Designing a nanobody against a RidA family protein

The starting design is a 114-residue nanobody whose three binding loops, CDR1 to CDR3, lie across a helical face and neighboring loops of a RidA family protein from Rhodospirillales. All structures and outcomes described here come from computation, not measurement.

Target sequence: MKMINHQPATVHKPFSAYALATEVQDATRWLHISGQVGADSDGNPVEGIEGQLEAIFFKLGEILKEAGMDRTNLVKITIFLTRAEDAGVMRKVRDRFMAGHLCASSLLIVAGLSSPNWLAEVEAVAAA

Starting nanobody: DVQLQESGGGLVQAGGSLRLSCAASGSVDILLVMGWWRQAPGKEREFVARIYISGSTELADSVKGRFTISIDSAENTLALQMNRLKPEDTAVYYCFAFGSEEYWGQGTQVTVSS

A model of the two together, with the target as the first chain:
């Protein structure tokens, strides 16, 4: 499998640590990861946005590992926040998890998630 | 890269206490979660406790009220305070850390005699 990030000269650079496009060539497996919310192992909300994001990315990493993948297989992530002021802490936690890996990304501020207790949700696509 | 080294295991009587420590070194600034897992002879490795780097904690039901997990950020040291130990707590205890990858220590033996 080959993964290529594109940056057209005529398009502005990304606003943070993501790629404008991630192209996948010759993938034999695709993994679609359901949106993860900031729940602990009992399904209760982890306290605060930073803790919820830490739990989210921990779960993404465990899901990737179960499929024999890691963060470097991530092609696209989509991040849903309920509050615009949390974008900075989201970038901090995301960047720790990604550890220099760049992929396609969308960030949306939404009116709500499945419960008011969830401050964030992340879905992802990976390939190998 | 992150390296984990456990200490503080040993032999203790039932009802006693032990404090496990895990020193983390290397690129520890990438960590999101740290914790403890254990494996008893002939059993699967099981979750004991975890701490999200932002401070939230989670404990397995079997150790709630008896064990406490904490981080000393000045020394990059994870601790597990184990009180009111029972023979069923006998296991190898593994320090665990997560960031972009999983990191495991080599384990420390805890033996609780009846």
């Amino acid at each position: 499998m080959k993964m290529i990030n594109h940056q057209p000269a005529t398009v502005h650079k990304p606003f943070s640590a993501y790629a404008l496009a991630t192209e996948v060539q010759d993938a034999t497996r695709w993994l679609h990861i359901s949106g993860q919310v900031g729940a602990d192992s009992d399904g209760n909300p982890v306290e605060g946005i930073e803790g919820q994001l830490e739990a989210i990315f921990f779960k993404l990493g465990e899901i990737l590992k179960e499929a024999g993948m890691d963060r470097t297989n991530l092609v696209k992530i989509t991040i849903f926040l309920t509050r615009a002021e949390d974008a900075g802490v989201m970038r901090k936690v995301r960047d720790r998890f990604m550890a220099g890996h760049l992929c396609a990304s969308s960030l949306l501020i939404v009116a709500g998630l499945s419960s008011p207790n969830w401050l964030a949700e992340v879905e992802a696509v990976a390939a190998a | 890269d992150v390296q984990l080294q456990e200490s503080g295991g040993g032999l203790v009587q039932a009802g006693g206490s032990l404090r496990l420590s895990c020193a983390a070194s290397g690129s520890v600034d990438i960590l999101l979660v740290m914790g403890w897992w254990r494996q008893a002879p002939g059993k699967e490795r099981e979750f004991v406790a975890r701490i999200y780097i932002s401070g939230s904690t989670e404990l397995a039901d079997s150790v709630k009220g008896r064990f406490t997990i904490s981080i000393d950020s000045a020394e990059n040291t994870l601790a597990l305070q184990m009180n009111r130990l029972k023979p069923e707590d006998t296991a190898v205890y593994y320090c665990f850390a997560f960031g972009s990858e999983e990191y495991w220590g080599q384990g420390t033996q805890v033996t609780v005699s009846s």

Numbering runs sequentially along each chain, without an antibody scheme. Nanobody Val33, Arg50, Phe96 and Phe98 gather around target Phe58, while CDR1 and CDR2 meet at target Glu54. At the edges, nanobody Lys64, Glu101 and Glu102 form salt bridges with target Asp42, Arg71 and Lys65, respectively.

Each variant mutates the nanobody and is compared with the reference, the best design so far.

1. What happens with Ile30 to Leu, Leu32 to Trp and Arg50 to Leu? In CDR1, Ile30 grazes target Arg96 and Leu32 rests against target Glu54, Arg96 and Phe97, while Arg50 in CDR2 meets target Phe58. The variant ranks lower and cannot be placed reliably. Tryptophan may be too bulky, or the arginine may be missed, but the effects cannot be separated.

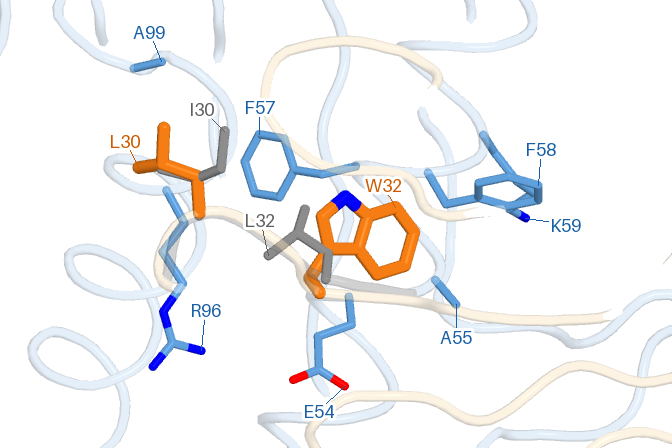
Leu32 to Trp and Ile30 to Leu are overlaid on the reference pose near target Glu54, Phe58 and Arg96, with old side chains gray, new ones orange and target residues blue. In every panel, a dashed line is a polar contact in that particular model; only those that persist from model to model count as bonds in the text.

2. Phe96 in CDR3 lies against target Phe58. How does Phe96 to Ser fare? Predicted binding is weaker, and the binding position becomes uncertain. A small polar side chain probably cannot replace the nonpolar contact between the rings.

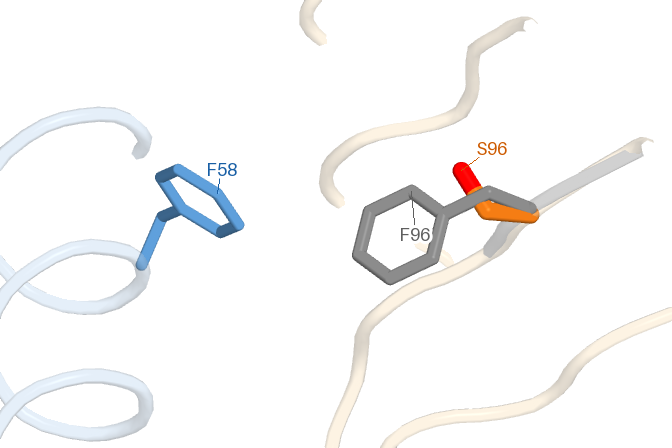
Phe96 to Ser is overlaid on the reference pose beside target Phe58.

3. What does Ile53 to Asn do in CDR2, where the isoleucine's backbone hydrogen-bonds to target Glu54? The mutation is predicted to be harmless, though no improvement, and is not kept. Asparagine makes the same bond, as suits a contact that does not use the side chain.

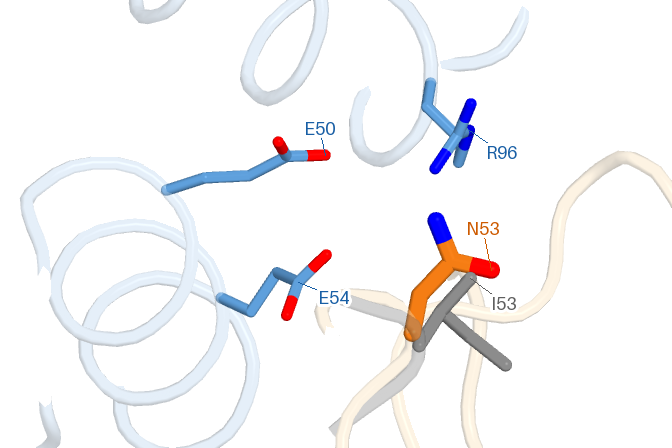
Ile53 to Asn is shown with target Glu50, Glu54 and Arg96.

4. How do Leu32 to Tyr, Phe98 to Thr and Gly99 to Asp fare together? Leu32 touches target Glu54, Arg96 and Phe97. In CDR3, Phe98 covers target Phe58, Gly61 and Phe97, and Gly99 brushes that last ring. The combination is a predicted loss, with no dependable placement. Removing a ring and adding a charge beside an aromatic patch could both contribute, as could the larger residue 32.

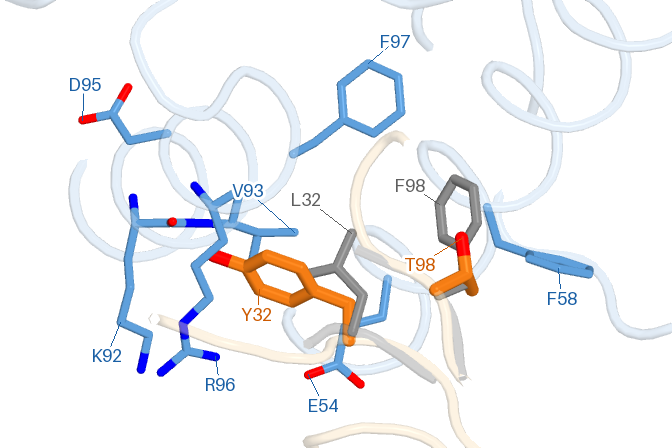
Leu32 to Tyr and Phe98 to Thr are overlaid on the reference pose near target Phe58, Arg96 and Phe97.

5. Ser54 in CDR2 touches target Glu50 and hydrogen-bonds to target Glu54 and the backbone of target Gly51. What follows from Ser54 to Ala? This variant ranks far higher and becomes the reference. Alanine keeps the Glu50 contact and the backbone bond to Glu54, giving up the hydroxyl's bonds. Those bonds may not have repaid the cost of taking the hydroxyl out of water, so a methyl group may suit the spot better.

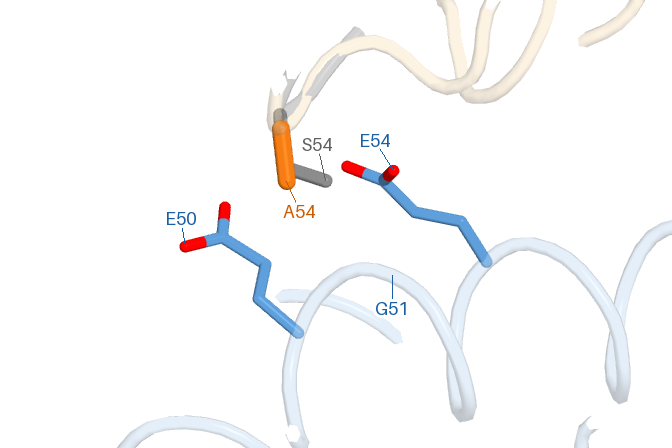
Ser54 to Ala is shown with target Glu50, Gly51 and Glu54.

6. What comes of Phe98 to Tyr, which adds a hydroxyl to the ring covering target Phe58, Gly61 and Phe97? It is expected to reduce affinity in this design. Tyrosine still meets both target rings but loses Gly61, suggesting a small shift in how it sits.

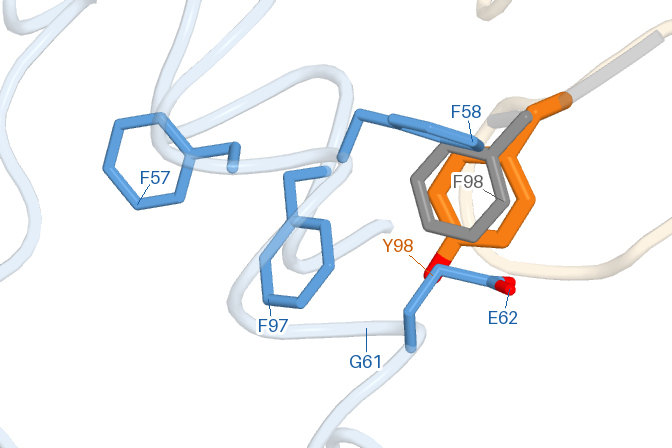
Phe98 to Tyr is shown with target Phe58, Gly61 and Phe97.

7. What is the effect of Asp29 to Glu, Leu32 to Trp and Phe98 to His? Asp29 in CDR1 skims target Arg96, Leu32 now reaches target Val93 as well as its earlier partners, and Phe98 spans target Phe58, Gly61 and Phe97. Predicted binding is much weaker, and no clear binding position emerges. Crowding at 32 and a more polar ring at 98 are plausible causes, though neither is isolated.

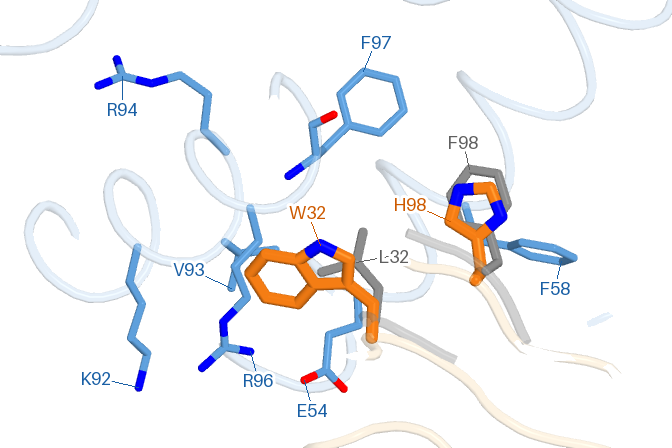
Leu32 to Trp and Phe98 to His are overlaid on the reference pose near target Phe58, Val93 and Phe97.

8. Asp29 lightly touches target Arg96, Val33 in CDR1 contacts target Phe58, and Glu102 in CDR3 pairs with target Lys65 near the like-charged target Glu62. Where do Asp29 to Ser, Val33 to Ala and Glu102 to Tyr lead? The result is a large predicted loss. Ser29 stays marginal, and Tyr102 touches Lys65 and hydrogen-bonds to Glu62, but the salt bridge is gone and Ala33 has no stable contact. Nanobody Tyr52 trades target Val46 for Phe58, and Leu32 leaves target Glu54. The new bonds apparently cannot offset these disruptions.

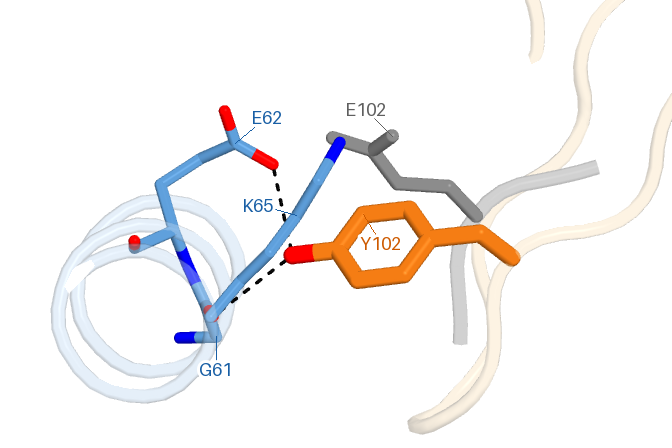
Glu102 to Tyr is shown with target Gly61, Glu62 and Lys65.

9. How does Ile53 to Met compare, given the backbone bond from this position to target Glu54? It is expected to enhance affinity and is carried forward. Methionine keeps that bond and adds no evident contact, so the contacts leave the gain unexplained.

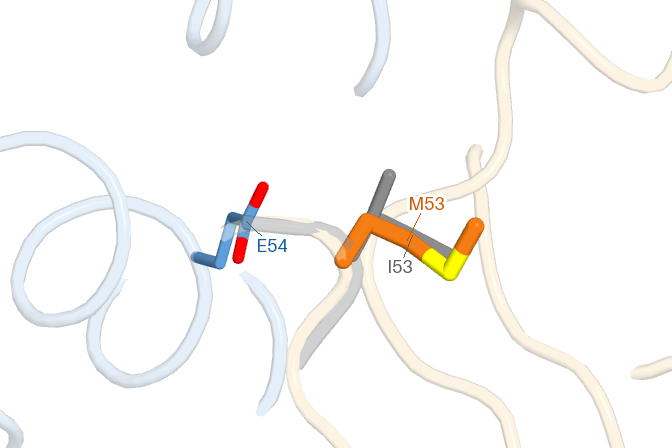
Ile53 to Met is shown beside target Glu54.

10. Tyr52 in CDR2 nestles against target Val46, Glu54 and Ala55. What does Tyr52 to Met bring? The variant ranks far lower, without a trustworthy binding position. A flexible chain probably cannot fill this space as the broad, rigid ring does.

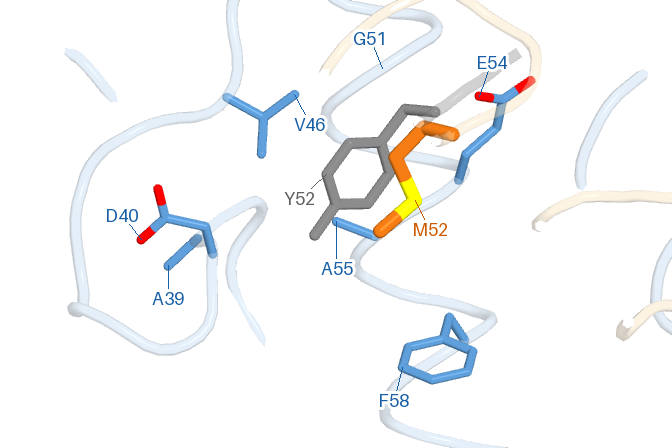
Tyr52 to Met is overlaid on the reference pose near target Val46, Glu54 and Ala55.

11. With Met53 in place, what does Phe98 to Tyr do at target Phe58, Gly61 and Phe97? Predicted binding is about the same, and the reference stands. Tyrosine again loses Gly61. In CDR1, Leu32 gains target Phe57, and a backbone bond to target Arg96 passes from Asp29 to Leu31. These shifts may roughly cancel.

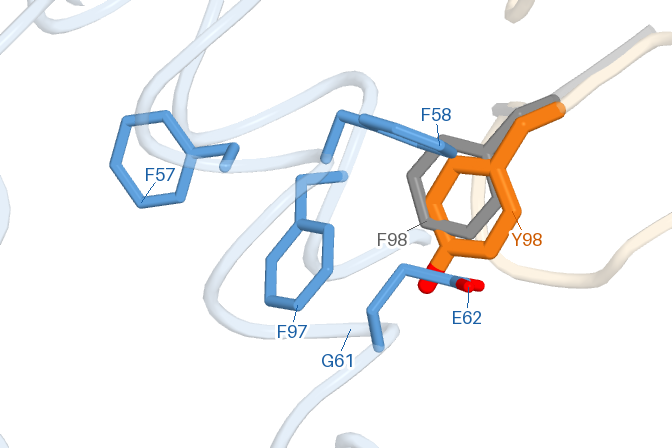
Phe98 to Tyr is shown with target Phe57, Phe58, Gly61 and Phe97.

12. Arg50 lies against target Phe58. What happens with Arg50 to Trp? The mutation is predicted to be very harmful, and the nanobody cannot be positioned with confidence. Arginine can lay its long chain and flat, charged tip against a ring, a fit that bulky, neutral tryptophan may be unable to copy.

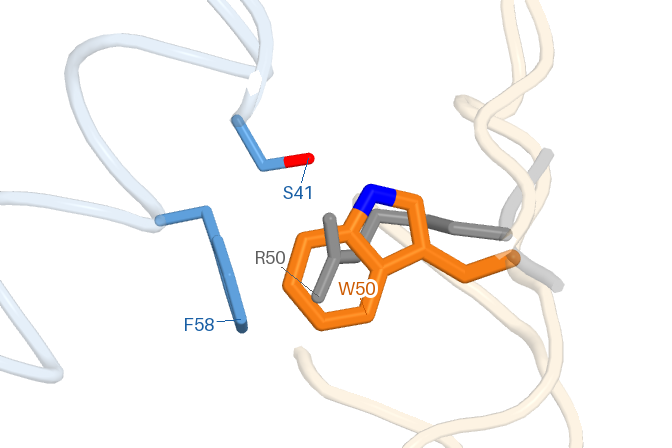
Arg50 to Trp is shown with target Ser41 and Phe58.

13. What about Ser56 to Ala in CDR2, where the serine hydrogen-bonds to the backbone of target Glu47? The ranking is essentially unchanged, so serine stays. Alanine only brushes target Val46 and Glu47, and nanobody Asp29 loses its backbone bond to target Arg96. Neither lost bond appears to contribute much.

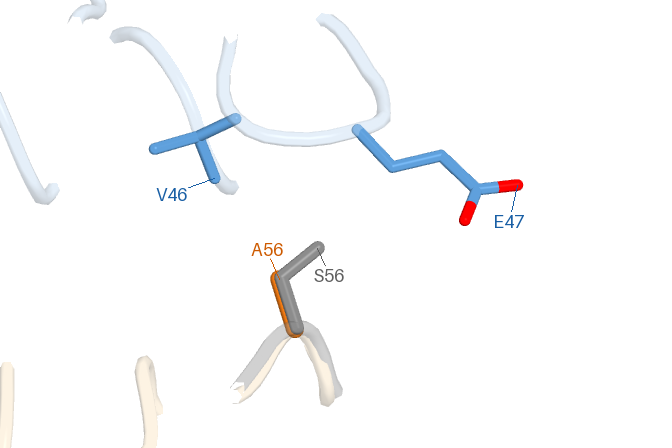
Ser56 to Ala is shown with target Val46 and Glu47.

14. How do Leu32 to Met, Ser100 to Gly and Glu102 to Phe perform? Leu32 contacts target Glu54, Val93, Arg96 and Phe97, Ser100 in CDR3 leans on target Arg71, and Glu102 pairs with target Lys65. Together they rank lower. Met32 keeps leucine's partners, Gly100 retains only faint contact, and Phe102 spreads over target Phe58, Gly61, Glu62 and Lys65. Nanobody Glu101 gains a salt bridge to Arg71, but the one to Lys65 is lost. That loss or a looser loop may outweigh the added packing.

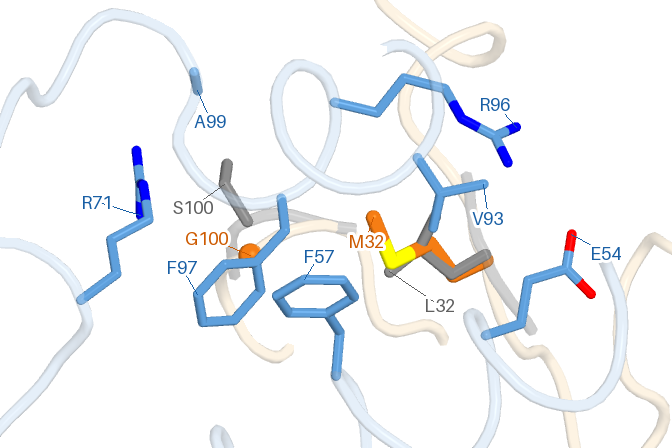
Leu32 to Met and Ser100 to Gly are shown with target Arg71, Val93, Arg96 and Phe97.

15. What results from Asp29 to Ser, Leu31 to Phe and Phe98 to Tyr? Asp29 bonds through its backbone to target Arg96, which Leu31 just grazes, and Phe98 covers target Phe58, Gly61 and Phe97. Predicted binding is stronger, and all three mutations enter the reference. Ser29 and Phe31 both make backbone bonds to Arg96, Tyr98 keeps Gly61 along with the rings, and Leu32 gains target Phe57. Tyrosine alone gave no gain, so the CDR1 mutations probably matter, perhaps by reseating the loop.

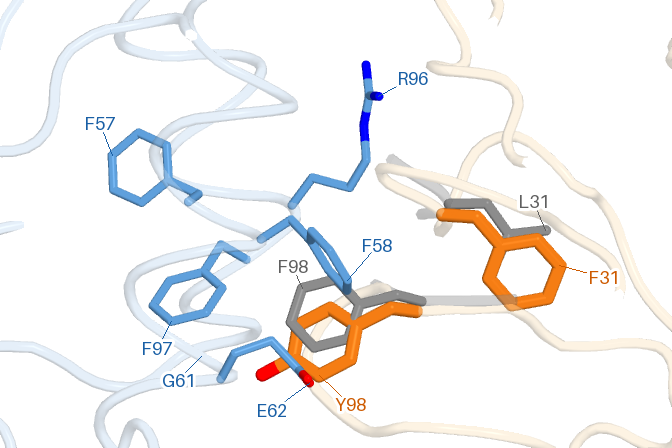
Phe98 to Tyr and Leu31 to Phe are shown with target Phe58, Gly61, Arg96 and Phe97.

16. What does Tyr52 to Asn do at the contact with target Val46, Glu54 and Ala55? It is expected to reduce affinity sharply, and the placement becomes unreliable. Asparagine is polar but short, and probably leaves the ring's space unfilled.

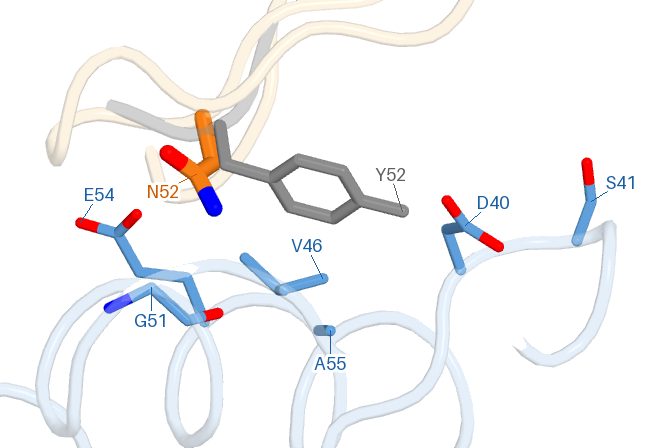
Tyr52 to Asn is overlaid on the reference pose near target Val46, Glu54 and Ala55.

17. How do Tyr52 to Ile, Gly99 to Ile and Ser100 to Val fare? Tyr52 meets target Val46, Glu54 and Ala55, Gly99 skims target Arg96 and Phe97, and Ser100 touches target Arg71. The variant ranks far lower and has no settled binding position. Losing the tyrosine could suffice, given its other replacements, although branched side chains may also strain CDR3.

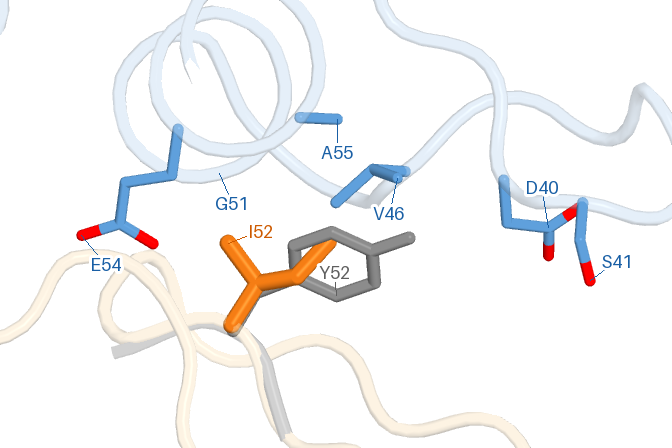
Tyr52 to Ile is overlaid on the reference pose near target Val46, Glu54 and Ala55.

The best design overall is variant 15, which carries Asp29 to Ser, Leu31 to Phe, Ile53 to Met, Ser54 to Ala and Phe98 to Tyr. It ranks far higher than the start, and its interface is modelled with confidence.

Final nanobody: DVQLQESGGGLVQAGGSLRLSCAASGSVSIFLVMGWWRQAPGKEREFVARIYMAGSTELADSVKGRFTISIDSAENTLALQMNRLKPEDTAVYYCFAYGSEEYWGQGTQVTVSS

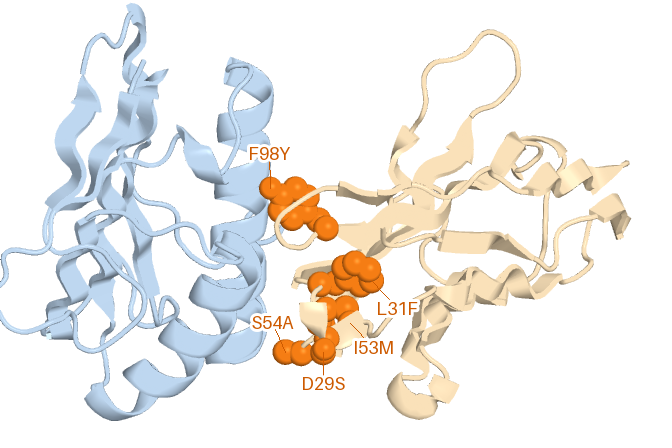
The final complex shows the target in pale blue and the nanobody in pale orange, with side chains that differ from the start as orange spheres.

The predictions favor a binder that covers target Phe58 and Phe97 with well-fitted side chains. On the nanobody, that means phenylalanine at 96, arginine at 50 and phenylalanine or tyrosine at 98, with tyrosine depending on its surroundings. Leu32 and Val33 complete this patch, though they were changed only in combinations. Near target Glu54, the predictions favor tyrosine at nanobody position 52, methionine at 53 and a small nonpolar alanine at 54, the largest single gain. The best design also holds target Arg96 through the CDR1 backbone and keeps salt bridges from nanobody Glu102 and Lys64 to target Lys65 and Asp42.

The predictions argue against removing the rings at nanobody positions 52 and 96 or putting tryptophan at 50. Less directly, they discourage large aromatics at 32, smaller polar residues at 98 and losing the charge at 102. On this target, close fit appears to count for more than extra hydrogen bonds.